Researcher: The target is a YdhG-like domain-containing protein, and the sequence may be one domain of it. Target sequence: MDKGGINNPEENKSASMQIDKIIKEERTWKGEILIKIRKVINETDPRIYEEVKWKKPSNPAGIPVWSYNGIICFGNILKNSVRLTFPKGVKVVDQDGLFNSRMDSKTVRAVDYFENDTIDEKKLTSVILQIIDMNEKNALKKK
The binder is a 63-residue minibinder. Starting design: MLTERQRRIRREERRLMRLAQRLARRRARETGGEEDVEDLFWDIFFELALDVIEAEDAYEAAQ

Predicted complex (target, then binder):
């Protein structure tokens, strides 16, 4: 038994394999939504990388996270939806109305996807690119 | 192997997760079970943990 192999949280290949497993084990329309969201996110910019964060006893698999110079967004499987949350969402110019959730939050915004929803790729890509730009500018300021 | 800073961040995340769990259970009881406890947990946790998440992001970006 290799006790050390599980405790490397920065391994991006391992994170993508963990997300594959999360999606595979979600055998409902929510898994299909996650596949579509993941595809659009990863196709937006090749510098985006995947992580898995916030494992807990009631959700030992954790939460898929998409990052570039910090978190861009993360995806939760909720009781009645799949929620894509943007921690910097309040700072985004959402001219076309992507966000439909967490509208009362001081910092975050989110999109709740429901069964039979389609992914508005243009709106989603636009939000992601703005956050990538914010994250890149923040990283430069700290240098 | 985790640095001391990474260990502190993870300890704080776990602390906030426990607090969020307690608050989510309280909120669900107050609304008669109308809201799902797990859904409430995530909303509460991300609101509480913003500063910790941003600190972790800044550290990782500097690597």
């Amino acid at each position: 038994m290799d006790k050390g192999g599980i405790n490397n949280p920065e391994e991006n290949k391992s994170a993508s394999m963990q997300i594959d497993k999360i999606i595979k084990e979600e055998r409902t329309w929510k898994g299909e939504i996650l596949i579509k969201i993941r595809k659009v996110i990863n196709e937006t910019d090749p510098r985006i990388y995947e992580e898995v964060k916030w494992k807990k006893p009631s959700n030992p698999a954790g939460i898929p996270v998409w990052s570039y110079n910090g978190i861009i967004c993360f995806g939760n499987i909720l009781k009645n939806s799949v929620r894509l949350t943007f921690p910097k969402g309040v700072k985004v110019v959402d001219q076309d109305g992507l966000f439909n959730s967490r509208m009362d939050s001081k910092t975050v915004r989110a999109v709740d996807y429901f069964e039979n929803d389609t992914i508005d790729e243009k709106k989603l890509t636009s939000v992601i690119l703005q956050i990538i730009d914010m994250n890149e500018k923040n990283a430069l300021k700290k240098k | 192997m985790l640095t001391e800073r990474q260990r502190r961040i993870r300890r704080e995340e776990r602390r906030l997760m426990r607090l969020a769990q307690r608050l989510a259970r309280r909120r669900a009881r107050e609304t008669g079970g109308e809201e799902d406890v797990e859904d409430l947990f995530w909303d509460i946790f991300f609101e509480l943990a913003l500063d910790v998440i941003e600190a972790e992001d800044a550290y990782e970006a500097a690597q």
What does the site look like?

Modeller: It is rich in positive charge, with target residues Lys53, Lys55, Lys56, Lys79, Arg83 and Arg102, but it also has a greasy side: Trp54, Ile63, Ile71, Phe74 and Leu78. Most of the binder's contacts come from its second helix. There Trp42, Phe45 and Phe46 pack against target Trp54, while Glu38, Asp43, Glu47 and Glu56 form salt bridges with target lysines and arginines. The first helix adds Met17 and Gln21. Structures and binding effects alike are a prediction model's reasonable guesses, not measurements. The starting design is the first baseline.

Researcher: Take Ala61Val, near the end of the second helix. What happens?

Modeller: It is predicted to be tolerated, ranking level with the baseline, which stays as it is. Ala61 only grazes target Ala139; Val61 packs against Asn69 and Ala139. The extra contact brings no visible predicted gain, perhaps because it lies at the edge of the site.

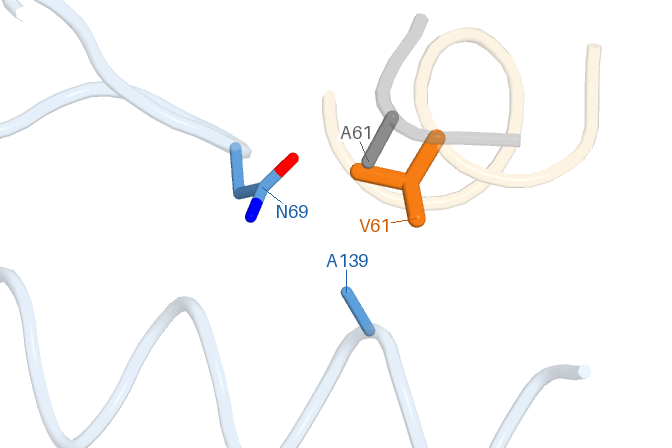
Ala61Val, with the old side chain in gray, the new one in orange and target residues Asn69 and Ala139 in blue. Throughout, dashed lines are the polar contacts of just the one model drawn; the text follows the consensus of the predictions, so the two can differ.

Researcher: Glu56 pairs with target Lys53. What if the mutation is Glu56Ser?

Modeller: This mutant also ranks about level, so the baseline is unchanged. Ser56 has no charge and hardly meets Lys53, so the salt bridge is gone. Its loss costs little in the prediction, which suggests that this charge pair matters little here.

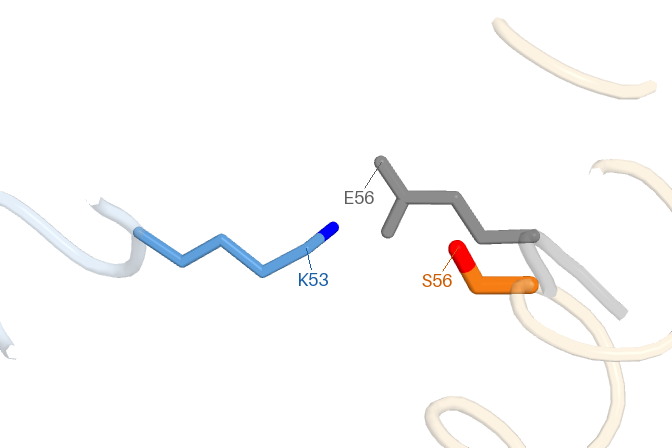
Glu56Ser beside target Lys53.

Researcher: Now three mutations together on the second helix: Asp43Pro, Phe46Tyr and Glu56Asp.

Modeller: The mutant ranks lower, and the baseline stays. Asp43 bridges target Arg83 and Arg102, whereas Pro43 has no charge and scarcely reaches them. Tyr46 gives up Trp54 but keeps Phe74 and adds Pro87 and Val108. Asp56 loses Lys53, a loss that Glu56Ser shows can be tolerated. Proline also tends to disrupt helices, which may contribute, but the three effects can't be separated.

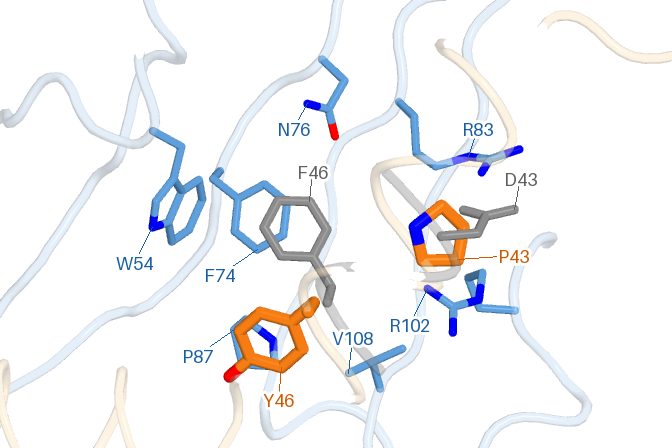
Phe46Tyr and Asp43Pro, with target residues Trp54, Phe74, Asn76, Arg83, Pro87, Arg102 and Val108.

Researcher: What about reshuffling the aromatics, with Trp42Tyr and Phe46Trp?

Modeller: That pair comes out behind in the prediction, so neither mutation is kept. Trp42 packs on target Trp54, Lys56 and Ile63. Tyr42 loses Trp54, though it gains Asn76 and a hydrogen bond to Asn59. Trp46 keeps Trp54 and Phe74 and adds Ile71 and Pro87. With so much contact retained, the contacts don't clearly explain the drop.

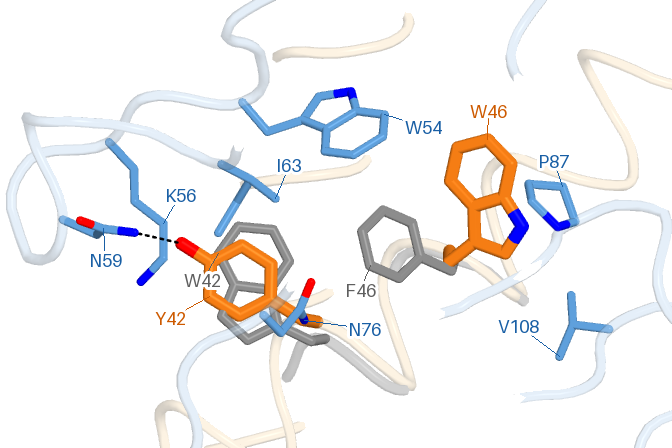
Trp42Tyr and Phe46Trp, with target residues Trp54, Lys56, Asn59, Ile63, Asn76, Pro87 and Val108.

Researcher: Next, Arg5Glu and Glu13Gln on the first helix, with Leu50Met on the second.

Modeller: This mutant ranks higher and becomes the new baseline, carrying all three mutations. Residue 5 has no steady target contact before or after. Gln13 forms a hydrogen bond to target Trp54, which Glu13 only brushes. Leu50 packs on Thr107; Met50 reaches Phe74, Pro87 and Val108 instead. A long, flexible, nonpolar side chain plausibly suits that greasy patch, but the gain belongs to the trio, not to any one member.

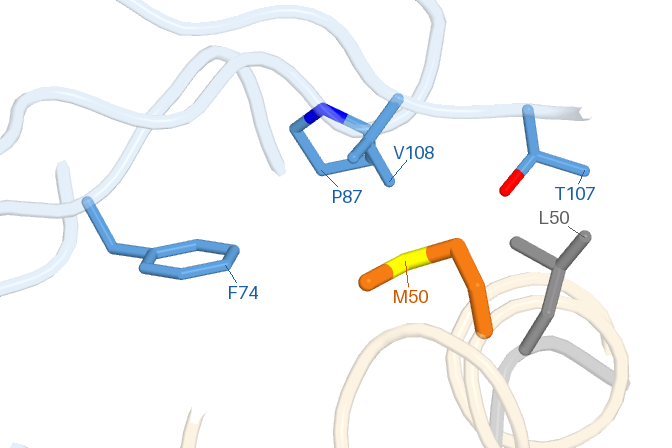
Leu50Met, with target residues Phe74, Pro87, Thr107 and Val108.

Researcher: Phe45 sits mid-helix against target Trp54. Does Phe45Leu do the same job?

Modeller: No, it is predicted to be highly damaging, and the baseline stays. Phe45 packs on Trp54, while Leu45 makes no steady contact with the target. Elsewhere Asp57 gains a salt bridge with Lys53, but that doesn't compensate. Leucine is nonpolar too, so the likely shortfall is the aromatic ring that meets Trp54.

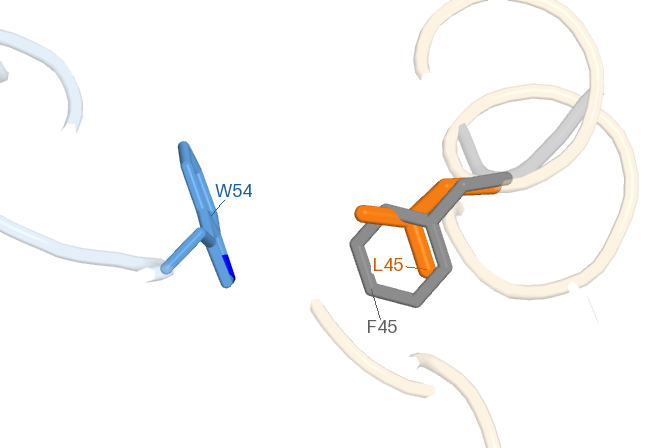
Phe45Leu beside target Trp54.

Researcher: And a charge reversal, Asp43Arg?

Modeller: It ranks far lower than the baseline, which is retained. Asp43 bridges Arg83 and Arg102. Arg43 still packs on Arg102, but now like charges face each other, and repulsion is a likely reason. The neighbors change as well: Glu38 loses its hydrogen bond to Ser58, and Asp39 leaves Leu78 and Lys79 for a salt bridge with Arg83.

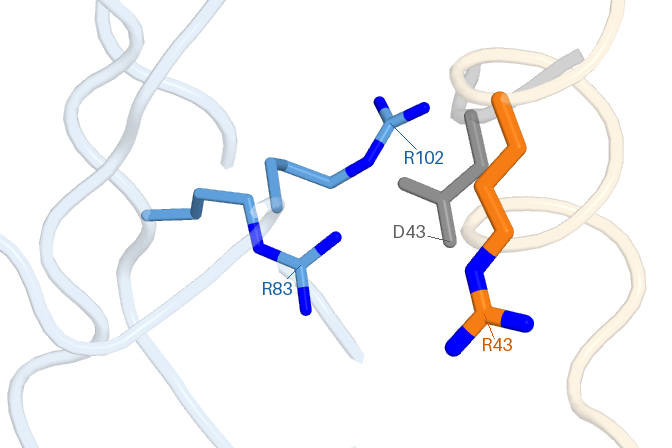
Asp43Arg near target residues Arg83 and Arg102.

Researcher: Consider Phe45Val with Glu47Tyr.

Modeller: The pair falls far behind in the prediction, and the baseline holds. At the outset Phe45 packs on Trp54, and Glu47 holds Arg102 by a salt bridge and Ser105 by a hydrogen bond. The mutant can't be placed reliably on the target, so its new contacts can't be read. Val45 lacks the ring and Tyr47 lacks the negative charge; either could hurt.

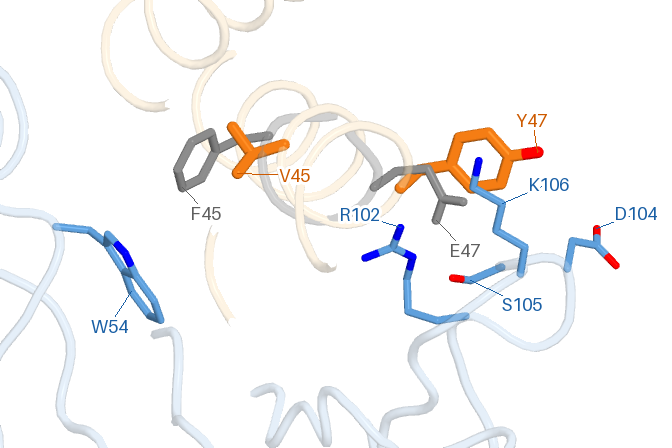
Glu47Tyr and Phe45Val laid onto the earlier design's pose, with target residues Trp54, Arg102, Asp104, Ser105 and Lys106.

Researcher: Position 45 again, Phe45Ile, this time with Asp57Phe.

Modeller: Predicted to be highly damaging, so the baseline is unchanged. Asp57 packs on target Gly70 and Ile71 and hydrogen-bonds to the backbone of Ile71. Here too the model settles on no trustworthy placement. Ile45, like Leu45, has no aromatic ring, which may be part of the trouble, but Phe57 can't be judged separately.

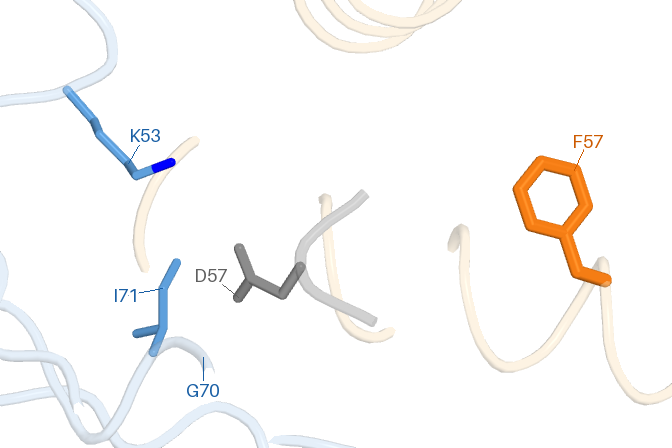
Asp57Phe laid onto the earlier design's pose, with target residues Lys53, Gly70 and Ile71.

Researcher: Then Gln13Leu, Asp39Ser and Asp51Gly as a set?

Modeller: The set ranks far lower, and none of it is kept. In the baseline, Gln13 hydrogen-bonds to Trp54, Asp39 packs on Leu78 and hydrogen-bonds to the backbone of Lys79, and Asp51 only skims Thr107. The mutant's placement is too uncertain to show what replaces these. Glycine often loosens a helix, so Gly51 may matter despite its position at the fringe, but the cause stays open.

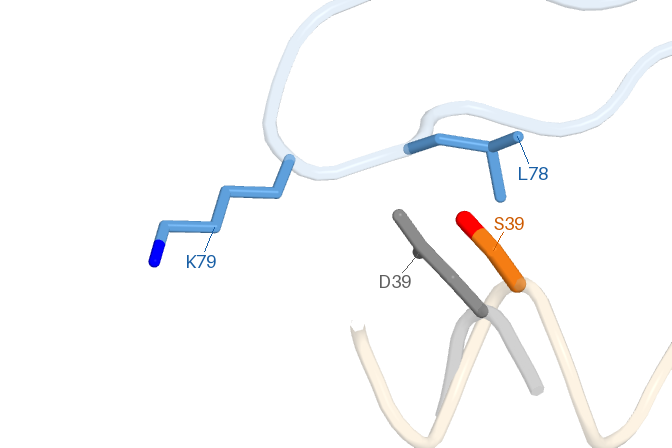
Asp39Ser near target residues Leu78 and Lys79.

Researcher: How about Gln13Glu, Met50Leu and Glu54Val?

Modeller: That mutant is far behind in the prediction; the baseline stays. Glu13 keeps the hydrogen bond to Trp54 and packs on it too. Leu50 returns to Thr107, giving up Phe74, Pro87 and Val108. Glu54 packs on Pro87, but Val54 has no steady contact. Lost nonpolar contact is a plausible reason, though the three mutations aren't separated.

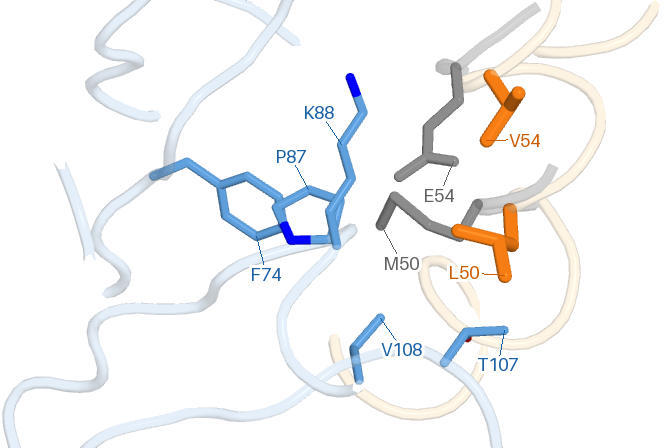
Met50Leu and Glu54Val, with target residues Phe74, Pro87, Lys88, Thr107 and Val108.

Researcher: Try a larger aromatic at 41, Phe41Trp, along with Glu54Asp.

Modeller: It ranks lower, and the baseline remains. Trp41 packs on target Lys56 just as Phe41 does. The shorter Asp54 loses Pro87. Around them, Trp42 drops Lys56 and Glu47 drops its hydrogen bond to Ser105. These small losses may add up, but neither mutation can be singled out.

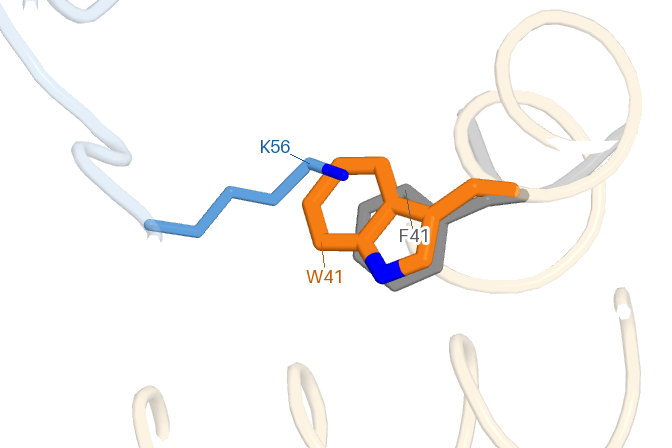
Phe41Trp beside target Lys56.

Researcher: Glu47Asp keeps the charge and shortens the side chain. Is that enough?

Modeller: It is predicted to be tolerated, level with the baseline, which isn't replaced. Asp47 keeps the salt bridge with Arg102 but loses Ser105. Keeping the negative charge probably matters more here than the contact with Ser105.

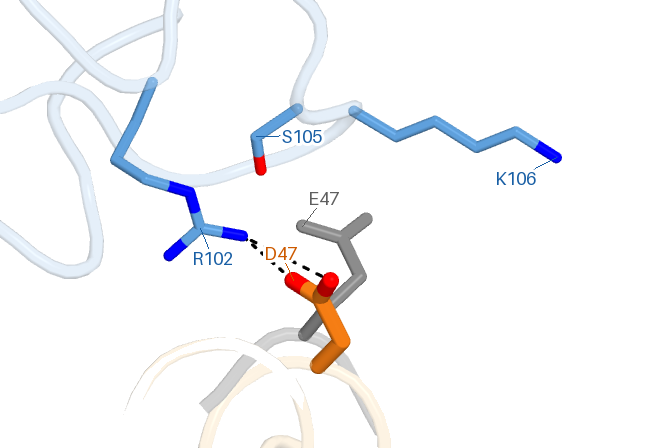
Glu47Asp, with target residues Arg102, Ser105 and Lys106.

Researcher: And the same Glu47Asp combined with Glu54Met?

Modeller: Together they come out ahead in the prediction and form the new baseline. Asp47 again holds Arg102. Met54 packs on Pro87, as Glu54 does, and adds Lys88. Since Glu47Asp alone changes little, the gain seems to depend on Glu54Met, whose nonpolar side chain likely suits Pro87 better than a charged one.

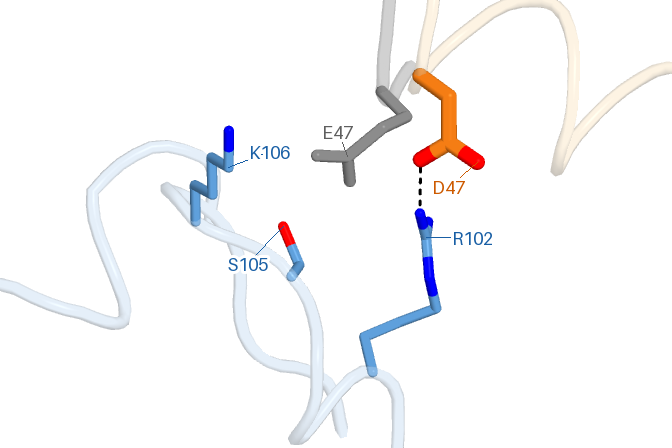
Glu47Asp in the paired mutant, with target residues Arg102, Ser105 and Lys106.

Researcher: What of Glu4Arg, at the start of the first helix?

Modeller: It ranks about the same, and the baseline stays. Neither Glu4 nor Arg4 has a steady target contact, so even a reversed charge has little to act on.

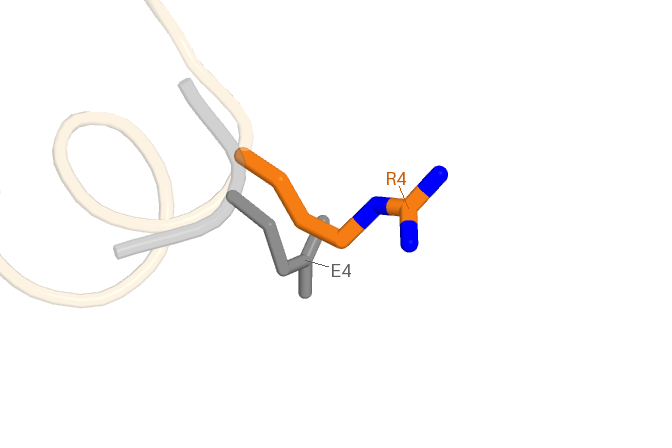
Glu4Arg, with no target residue close enough to be drawn.

Researcher: Position 45 keeps its aromatic character in Phe45Trp, here with Phe41Thr.

Modeller: The mutant is nevertheless predicted to be highly damaging, and the baseline is kept. Trp45 packs on Thr107 rather than Trp54, and Thr41 loses Lys56. The binder also sits differently on the target. Tryptophan may be too large for the space Phe45 fills, but Phe41Thr could share the blame.

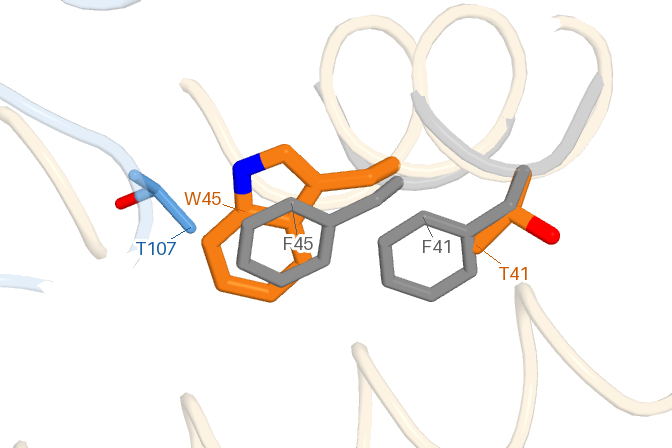
Phe45Trp and Phe41Thr, with the old binder laid onto the new pose and target Thr107 shown.

Researcher: Asp57Ala removes a hydrogen bond to the target. What does that cost?

Modeller: Nothing, by the prediction: the mutant ranks higher and becomes the new baseline. Asp57 loses its hydrogen bond to the backbone of Ile71 and its contact with Gly70, while Ala57 still packs on Ile71. Met54 now reaches Ile71 too. A small nonpolar side chain probably fits this greasy spot better than a charged one.

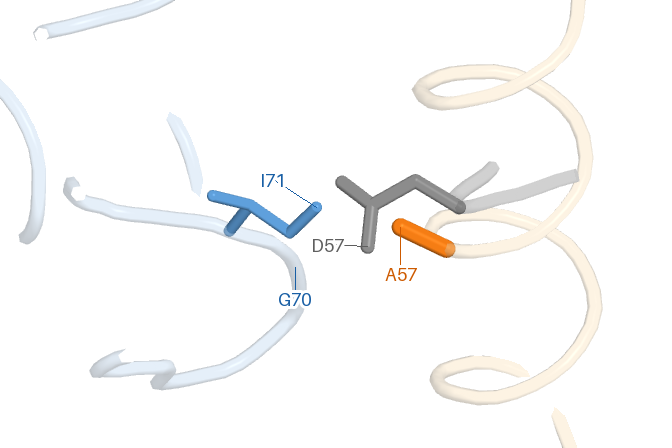
Asp57Ala beside target residues Gly70 and Ile71.

Researcher: Back to 43 and 46, with Asp43Ala and Phe46Tyr.

Modeller: They are tolerated in the prediction, and the baseline stays. Ala43 loses both salt bridges and barely meets Arg102. Tyr46 keeps Trp54 and Phe74 and adds Asn76, with a hydrogen bond. That gain may offset the lost charge pairs, or each change may matter little.

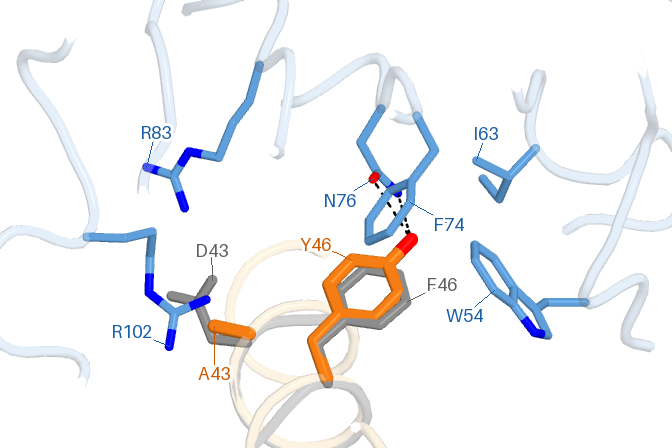
Phe46Tyr and Asp43Ala, with target residues Trp54, Ile63, Phe74, Asn76, Arg83 and Arg102.

Researcher: Finally, Gln21Met, Met50Asp and Ala61Gly.

Modeller: This mutant ranks far lower, so the baseline stands. Met21 loses the hydrogen bond to Lys56. Asp50 trades Phe74, Pro87 and Val108 for Thr107, and Gly61 loses Asn69. The binder shifts, and Met54 and Ala57 both lose Ile71. A charged residue in the greasy patch is a likely problem, but it isn't tested alone.

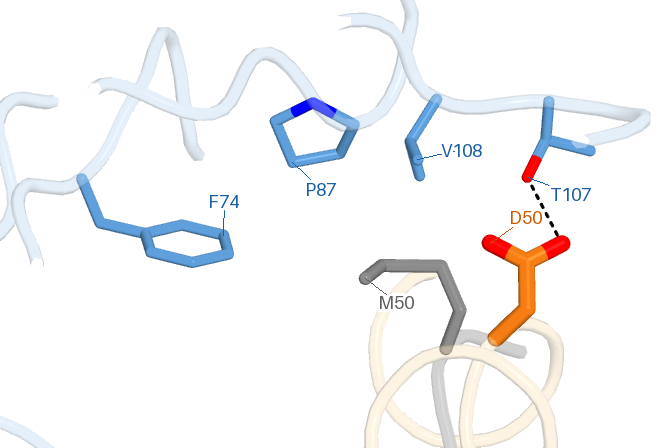
Met50Asp, with target residues Phe74, Pro87, Thr107 and Val108.

Researcher: So which design is best overall?

Modeller: The last baseline, which carries Arg5Glu, Glu13Gln, Glu47Asp, Leu50Met, Glu54Met and Asp57Ala. It ranks far higher than the start in the prediction. Final design: MLTEEQRRIRREQRRLMRLAQRLARRRARETGGEEDVEDLFWDIFFDLAMDVIMAEAAYEAAQ

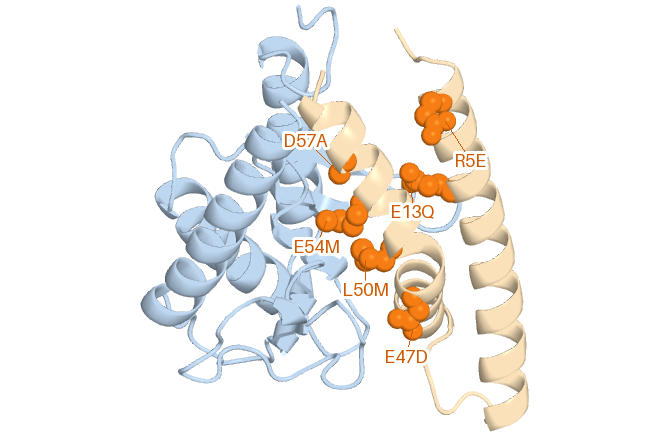
The whole final complex, with the target in pale blue, the binder in pale orange and the side chains that differ from the start as orange spheres.

Researcher: What does this target want from a binder?

Modeller: The predictions favor an aromatic core on the second helix, set against target Trp54. Phe45 is its most sensitive position: leucine alone is highly damaging, and valine, isoleucine and tryptophan fail in combinations. Trp42 and Phe46 also belong to this core, though Tyr46 can be tolerated.

Beside the core, positions 50, 54 and 57 face Phe74, Pro87, Val108 and Ile71. Nonpolar side chains are favored here: methionine at 50 and 54, and small alanine at 57. The evidence is clearest for Ala57, good for Met54 and only suggestive for Met50.

Toward Arg102, an acid at 47 is the safe choice, and aspartate serves as well as glutamate. At 43, avoid positive charge; a negative one looks helpful but not essential, since alanine is tolerated alongside Tyr46. Gln21, Glu38 and Asp39 make polar contacts worth keeping, although no mutation tests them alone.

Not every contact pays: the Glu56 salt bridge is expendable, and position 4 hardly matters. The predictions favor filling the greasy patch over adding charge pairs at the rim.